A phenylalanine on a surface loop marked the binding site of a rhodanese domain-containing protein from Bacteroidota, sharing it with a pair of adjacent cysteines and a histidine.

The target sequence was: MKKLLFVKISLLLLTSFCTFHTSAQKPVNWTDKQLMQPSELADIMKNKTSNVVIISVGPFNTIPGAINVGMVSEKENMDKFKTQLNALKKDAKIVVYCGCCPYEHCPNVRPAIDVLKEMQFTNFYLLNLPDNLKIDWINKGYPVTE

The starting design, a 69-residue minibinder, was: SGSFNRFRDQYMEYLAEMEPEEAINRFEDMMDVQGHQMTPEQREEMERSLEEVFPGDPEFARLRRERQQ

Here is the predicted structure of the unmutated complex.
């Protein structure tokens, strides 16, 4: 009885792994309400309707006024990120972005969000760049550094 | 340059998950946006690395040839 049940469980797990492997995405650590739309950020920047702290956690500086800490998947840059966060109030409006690639693939977004949660920030967002900076920011006519 | 090399390697792993034409489109988008923040040597390394993402793939080779003319 145990060996037959074990075989059935193993076959179910194997089938589930195959199905999960072919269709599943890496789990996200943000909620939909924590996704800030590019148009919202661009409006805040244009009209100065609220204070926002923009932090690039990726390899490049593209959005004007952003604090650039570098790829936070690297310890040195994660330490820079934590140093910048230590200077902010816990309710500061913070927007992070990577921008090199879809944020679901980016190695920097999930560690950045984990740190924001661990440090008890309550008003943070991921900039919603589902494809890349060109498609979701630049082609929409939003400002870039230069 | 170690940070750039790690970015390059991570980015190529991302491109390898998609079809050749989509990978080329995404690469061109990234270079259009970010290429000015790279040295000429870094831009050349990005191009060389892209050529290795689909080794021996005839569709990739054809598409690259067509777009570089």
């Amino acid at each position: 009885m145990k060996k037959l049940l074990f075989v059935k469980i193993s076959l179910l797990l194997l089938t589930s792994f195959c199905t999960f492997h072919t269709s599943a995405q890496k789990p996200v650590n943000w909620t939909d309400k924590q996704l800030m739309q590019p148009s919202e950020l661009a409006d805040i920047m244009k009209n100065k309707t609220s204070n926002v702290v923009i932090i690039s956690v990726g390899p490049f500086n593209t959005i004007p006024g952003a604090i650039n800490v570098g790829m936070v998947s690297e310890k040195e840059n994660m330490d820079k990120f934590k140093t910048q966060l230590n200077a902010l109030k816990k309710d500061a409006k913070i927007v992070v972005y990577c921008g090199c690639c879809p944020y679901e693939h980016c190695p920097n977004v999930r560690p950045a969000i984990d740190v924001l949660k661990e440090m008890q920030f309550t008003n943070f967002y991921l900039l919603n760049l589902p494809d890349n900076l060109k498609i979701d920011w630049i082609n929409k006519g939003y400002p870039v550094t230069e | 340059s170690g940070s750039f090399n790690r970015f390059r390697d991570q980015y190529m792993e991302y491109l390898a998950e998609m079809e050749p034409e989509e990978a080329i489109n995404r690469f061109e988008d990234m270079m259009d946006v970010q290429g000015h923040q790279m040295t000429p040597e870094q831009r050349e390394e990005m191009e060389r690395s892209l050529e290795e993402v689909f080794p021996g793939d005839p569709e990739f080779a054809r598409l690259r040839r067509e777009r570089q003319q």

Nothing was measured in a laboratory; every structure and every effect was computed.

The binder met the target with two helices. On the first, F7 lay against target P59, F60, M71 and C100, while Y14 covered target C101, P102 and H105. The second brought V33 against target K134 and I138, and R26 and D29 to target D131 and N132. Each candidate was made from the best design so far, the incumbent, and compared with it.

Predicted binding with Y14E worsened. The tyrosine had covered target C101, P102 and H105, whereas the glutamate reached only target P107, and the whole binder shifted. A carboxylate was probably a poor substitute for an aromatic ring on this largely nonpolar patch. The starting design remained the incumbent.

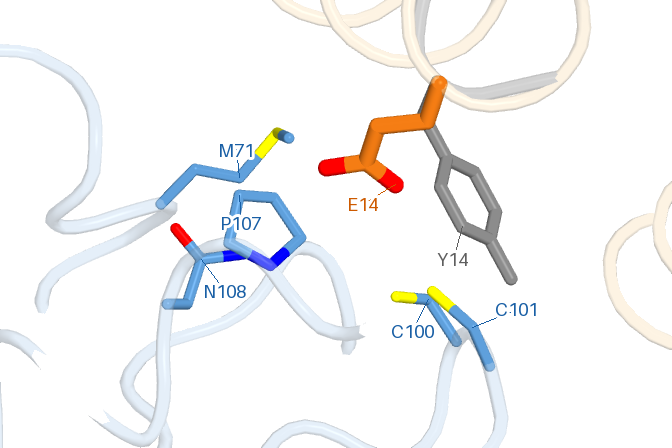
Y14E near target C100, C101 and P107, with the old binder laid onto the new pose, the old side chain gray, the new one orange and target residues blue. Here and below, any dashes link polar atoms that lie close in one sampled model; only those that persist from model to model count as bonds in the text.

The binder was next changed by R26Q, and what followed was a predicted enhancement of binding. The arginine in the second helix had formed a salt bridge with target D131 and a hydrogen bond to its backbone. Glutamine gave up the salt bridge, kept the backbone bond, and both touched and hydrogen-bonded to target N132. A shorter, neutral amide apparently suited this polar loop better than a charge did. This candidate became the incumbent.

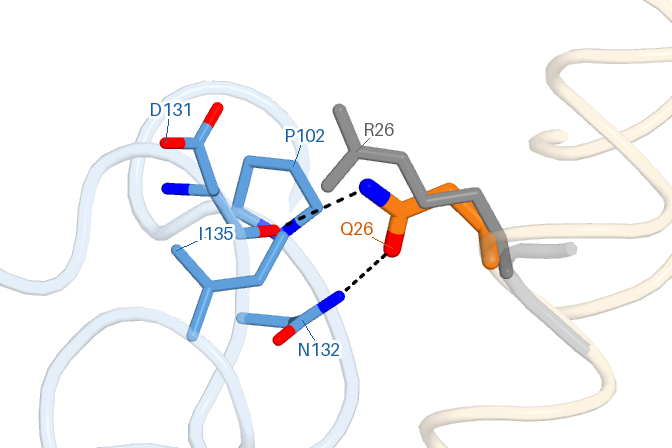
R26Q beside target P102, D131 and N132.

Modelled binding after R6Y and F7M together was far worse than that of the incumbent. Tyrosine traded the arginine's salt bridge to target E74 for hydrogen bonds with target S73 and the E74 backbone. Methionine retained target M71 but lost the phenylalanine's hold on target P59 and F60, and binder Q34, Q37 and M38 also lost contacts. Either the missing charge or the missing ring could have been responsible, and both mutations were discarded.

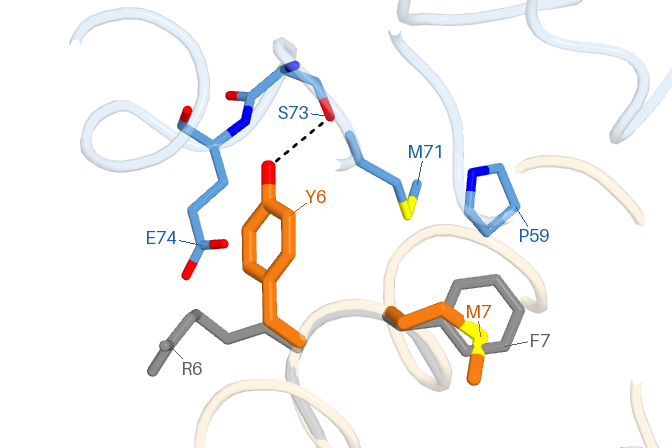
R6Y and F7M near target P59, M71, S73 and E74, with the old binder laid onto the new pose.

The calculation estimated that A61R did not appreciably change binding. Neither side chain, in the binder's fourth helix, made lasting contact with the target, so the added charge had no evident partner there. Alanine was retained.

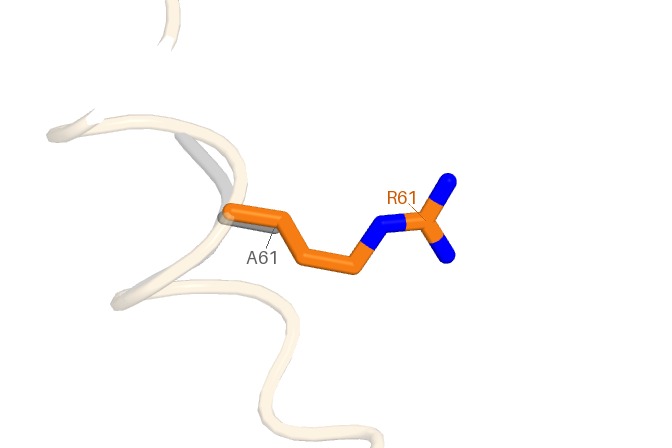
A61R, with no target residue close enough to draw.

R8K and Q68R together were expected to leave affinity for the target intact. These positions, in the binder's first and fourth helices, stayed clear of the target before and after. Neither mutation was carried forward.

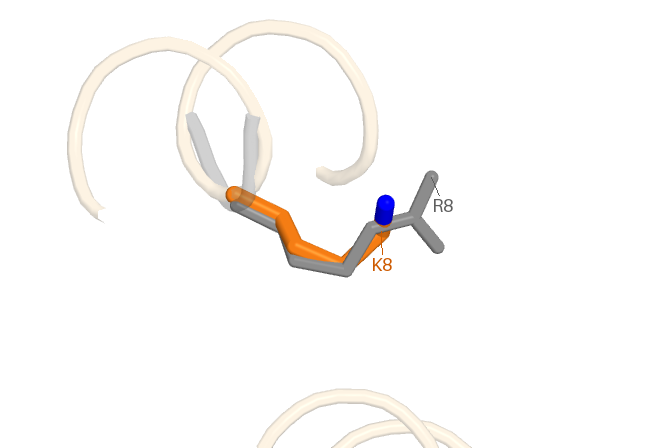
R8K, with no target residue within drawing range.

For binding to the target, Y11H was predicted to be beneficial. The tyrosine in the first helix had only grazed target C100 and C101, and the histidine made no stable contact. Nearby, binder Y14 moved off target P102 onto C100 and P107, and binder Q10 reached target M71, although binder Q34 and Q37 lost hydrogen bonds. The smaller ring may have let its neighbours settle more favorably, but its own contacts did not explain the gain. The candidate became the incumbent.

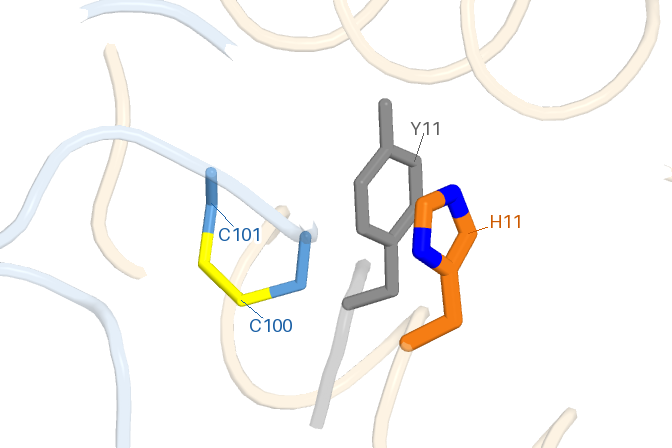
Y11H near target C100 and C101.

Predicted binding with Q34A held. Alanine in the second helix lost the glutamine's hydrogen bond to the backbone of target P59 but still touched target F60, while binder Q37 gained a bond to target N61. The amide thus seemed dispensable, though the incumbent kept it.

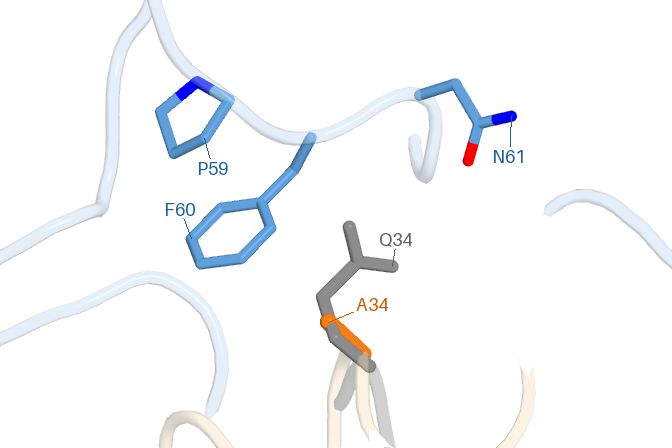
Q34A beside target P59, F60 and N61.

The mutation Y14F brought a computed impairment of binding. Phenylalanine kept target C101 and H105 and picked up P102, but left C100 and P107. Binder Q10 also parted from target M71, and binder M18 from target H105. Taken with the glutamate result, this suggested that the position needed both the ring and its hydroxyl, perhaps to fix how the ring lay. Tyrosine stayed.

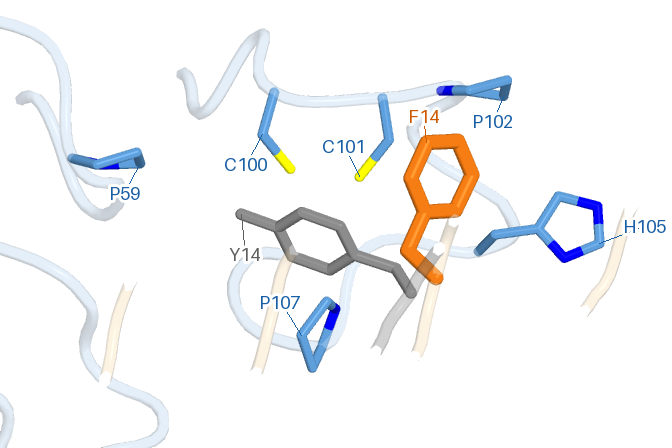
Y14F among target C100, C101, P102, H105 and P107.

Binding after M18F was modelled as worse than that of the incumbent. The methionine, in the loop following the first helix, had rested on target H105. Phenylalanine did likewise and added target P102, but binder Q26 lost its close fit against target N132. The rigid ring may have crowded a space that a flexible chain occupied comfortably, and it was not adopted.

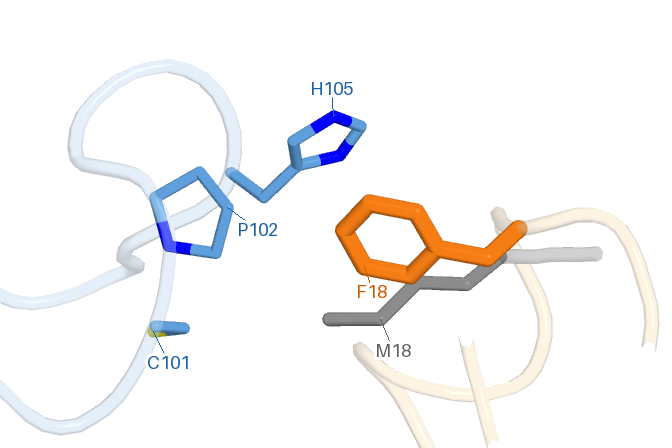
M18F near target C101, P102 and H105.

The calculation estimated that L15A and V33I together boosted binding. Position 15 had no lasting target contact in either form. Isoleucine at 33 kept the valine's contacts with target F60, K134 and I138 and extended to L133. Binder Y14 meanwhile left target P107 and gained a hydrogen bond to the backbone of target C100. Fuller occupation of a hydrophobic recess was a plausible cause, but neither mutation was tested alone. Both passed into the new incumbent.

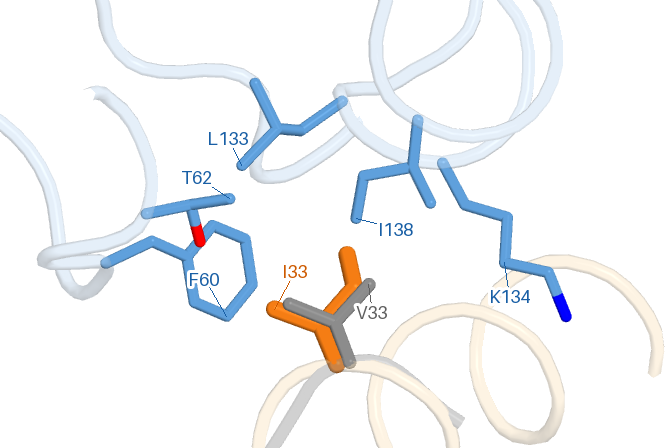
V33I among target F60, L133, K134 and I138.

M18D in the binder was expected to lower affinity for the target sharply. Aspartate still touched target H105 and even hydrogen-bonded to it, and binder R6 regained its salt bridge with target E74. However, binder Y14 lost its bond to the target C100 backbone, and binder Q10 lost target P107 and N108. The short, charged side chain may have pulled the first helix out of position. Methionine, which was kept, seemed to offer a pliable nonpolar surface that neither replacement matched.

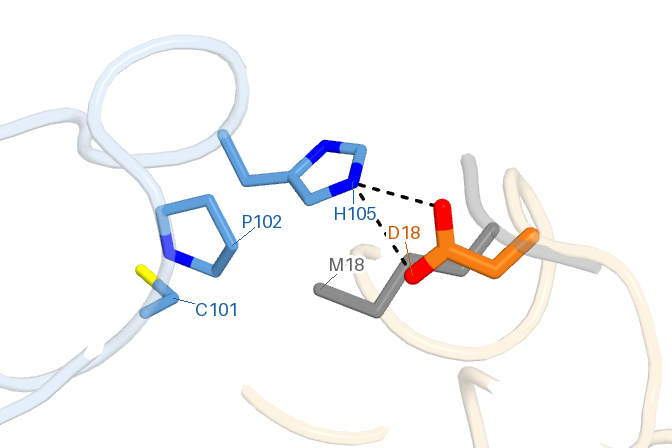
M18D near target C101, P102 and H105.

For predicted binding, Q26M was severely harmful. The glutamine had lain against target P102 and N132 and hydrogen-bonded to the latter, while methionine merely brushed target C100 and C101. The bonds from binder Q10 to target N108 and from binder Y14 to target C100 also disappeared. Since glutamine had now outperformed both arginine and methionine, its pairing with target N132 probably helped to seat the binder. The incumbent stood.

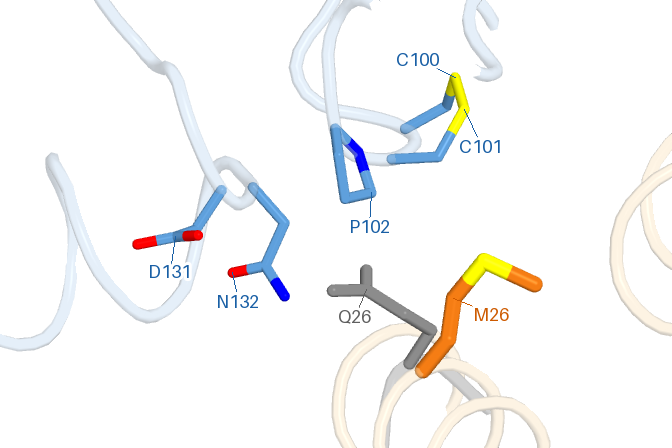
Q26M near target C100, C101, P102, D131 and N132.

Computed binding with P55K stayed about level. This binder loop position made no sustained contact with the target as either proline or lysine, and the mutation was set aside.

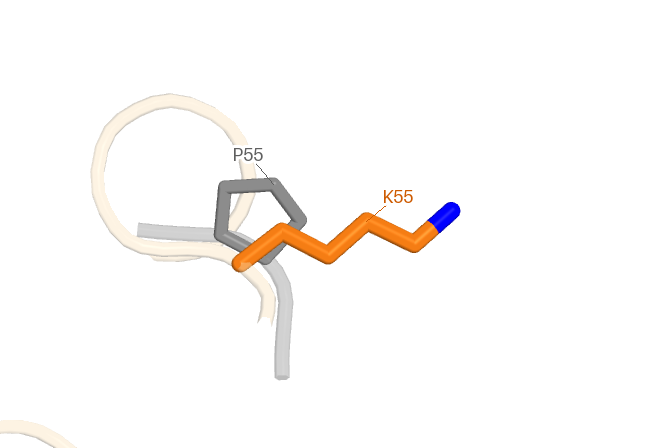
P55K, with no target residue near enough to show.

P55E likewise had no net effect on predicted binding. Glutamate also stayed clear of the target, so the position appeared indifferent to the sign of its charge. Proline remained.

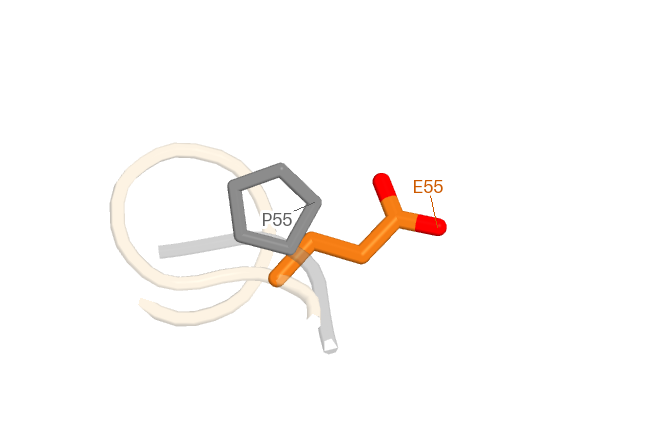
P55E, with no target residue within drawing range.

Predicted binding after E17S fell below that of the incumbent. The glutamate in the first helix had hydrogen-bonded to target H105, which serine scarcely reached. Binder M18 lost that histidine too, and binder Y14 slid from target C100 toward P102. Serine was probably too short to tether this end of the helix, and glutamate was retained.

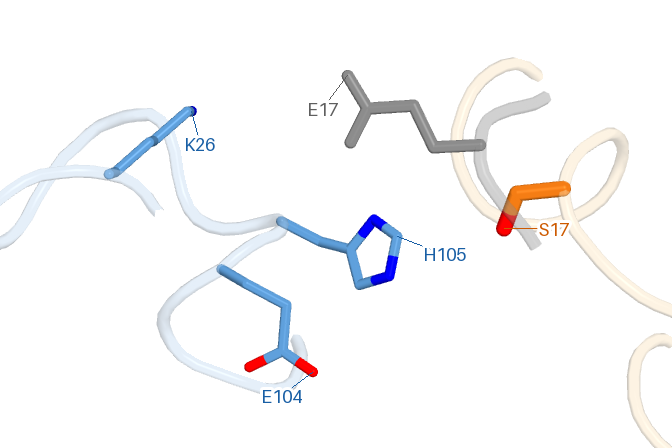
E17S near target K26, E104 and H105.

R6K and D29E together were expected to lower affinity. Lysine lay against target E74, as the arginine had. Glutamate preserved the aspartate's hydrogen bond to target N132 and its contact with target K134, and added target I135, while binder F7 regained target F60. The contacts offered no explanation for the decline, which could not be assigned to either mutation. Both were dropped.

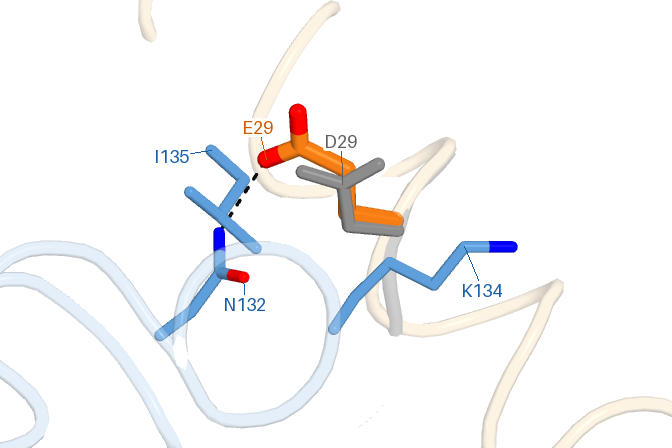
D29E beside target N132, K134 and I135.

The best design overall therefore carried Y11H, L15A, R26Q and V33I. It had a confidently modelled interface and was predicted to bind far better than the starting design.

Its sequence was: SGSFNRFRDQHMEYAAEMEPEEAINQFEDMMDIQGHQMTPEQREEMERSLEEVFPGDPEFARLRRERQQ

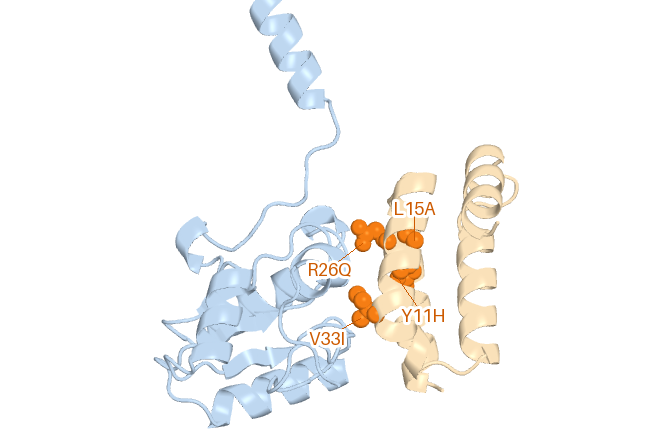
The final complex, with the target pale blue, the binder pale orange and the side chains that differ from the start as orange spheres.

The predictions favored a binder that held the target's cysteine loop and H105 with a tyrosine at 14, a long hydrogen-bond acceptor such as glutamate at 17 and a flexible methionine at 18. Behind these, histidine was preferred to tyrosine at 11. Binder Q10 bonded to target S73 and N108, F7 covered target P59 and M71, and R6 lay against target E74, although none of these three was varied alone.

On the second helix, the predictions favored a neutral amide at 26, which shared target N132 with binder D29, while binder D32 paired with target K134. Isoleucine at 33, tested only alongside alanine at 15, filled the space between target F60, L133, K134 and I138. Binder M30 and Q34 also covered target F60, and alanine served about as well at 34.

The changes to avoid were acids at 14 or 18, loss of the hydroxyl at 14, a rigid ring at 18, serine at 17, methionine at 26, and the paired replacements tried at 6 and 7 and at 6 and 29. Mutations at 8, 55, 61 and 68, away from the target, made little predicted difference. An added contact was no assurance of better modelled binding, particularly when neighbouring residues lost their own.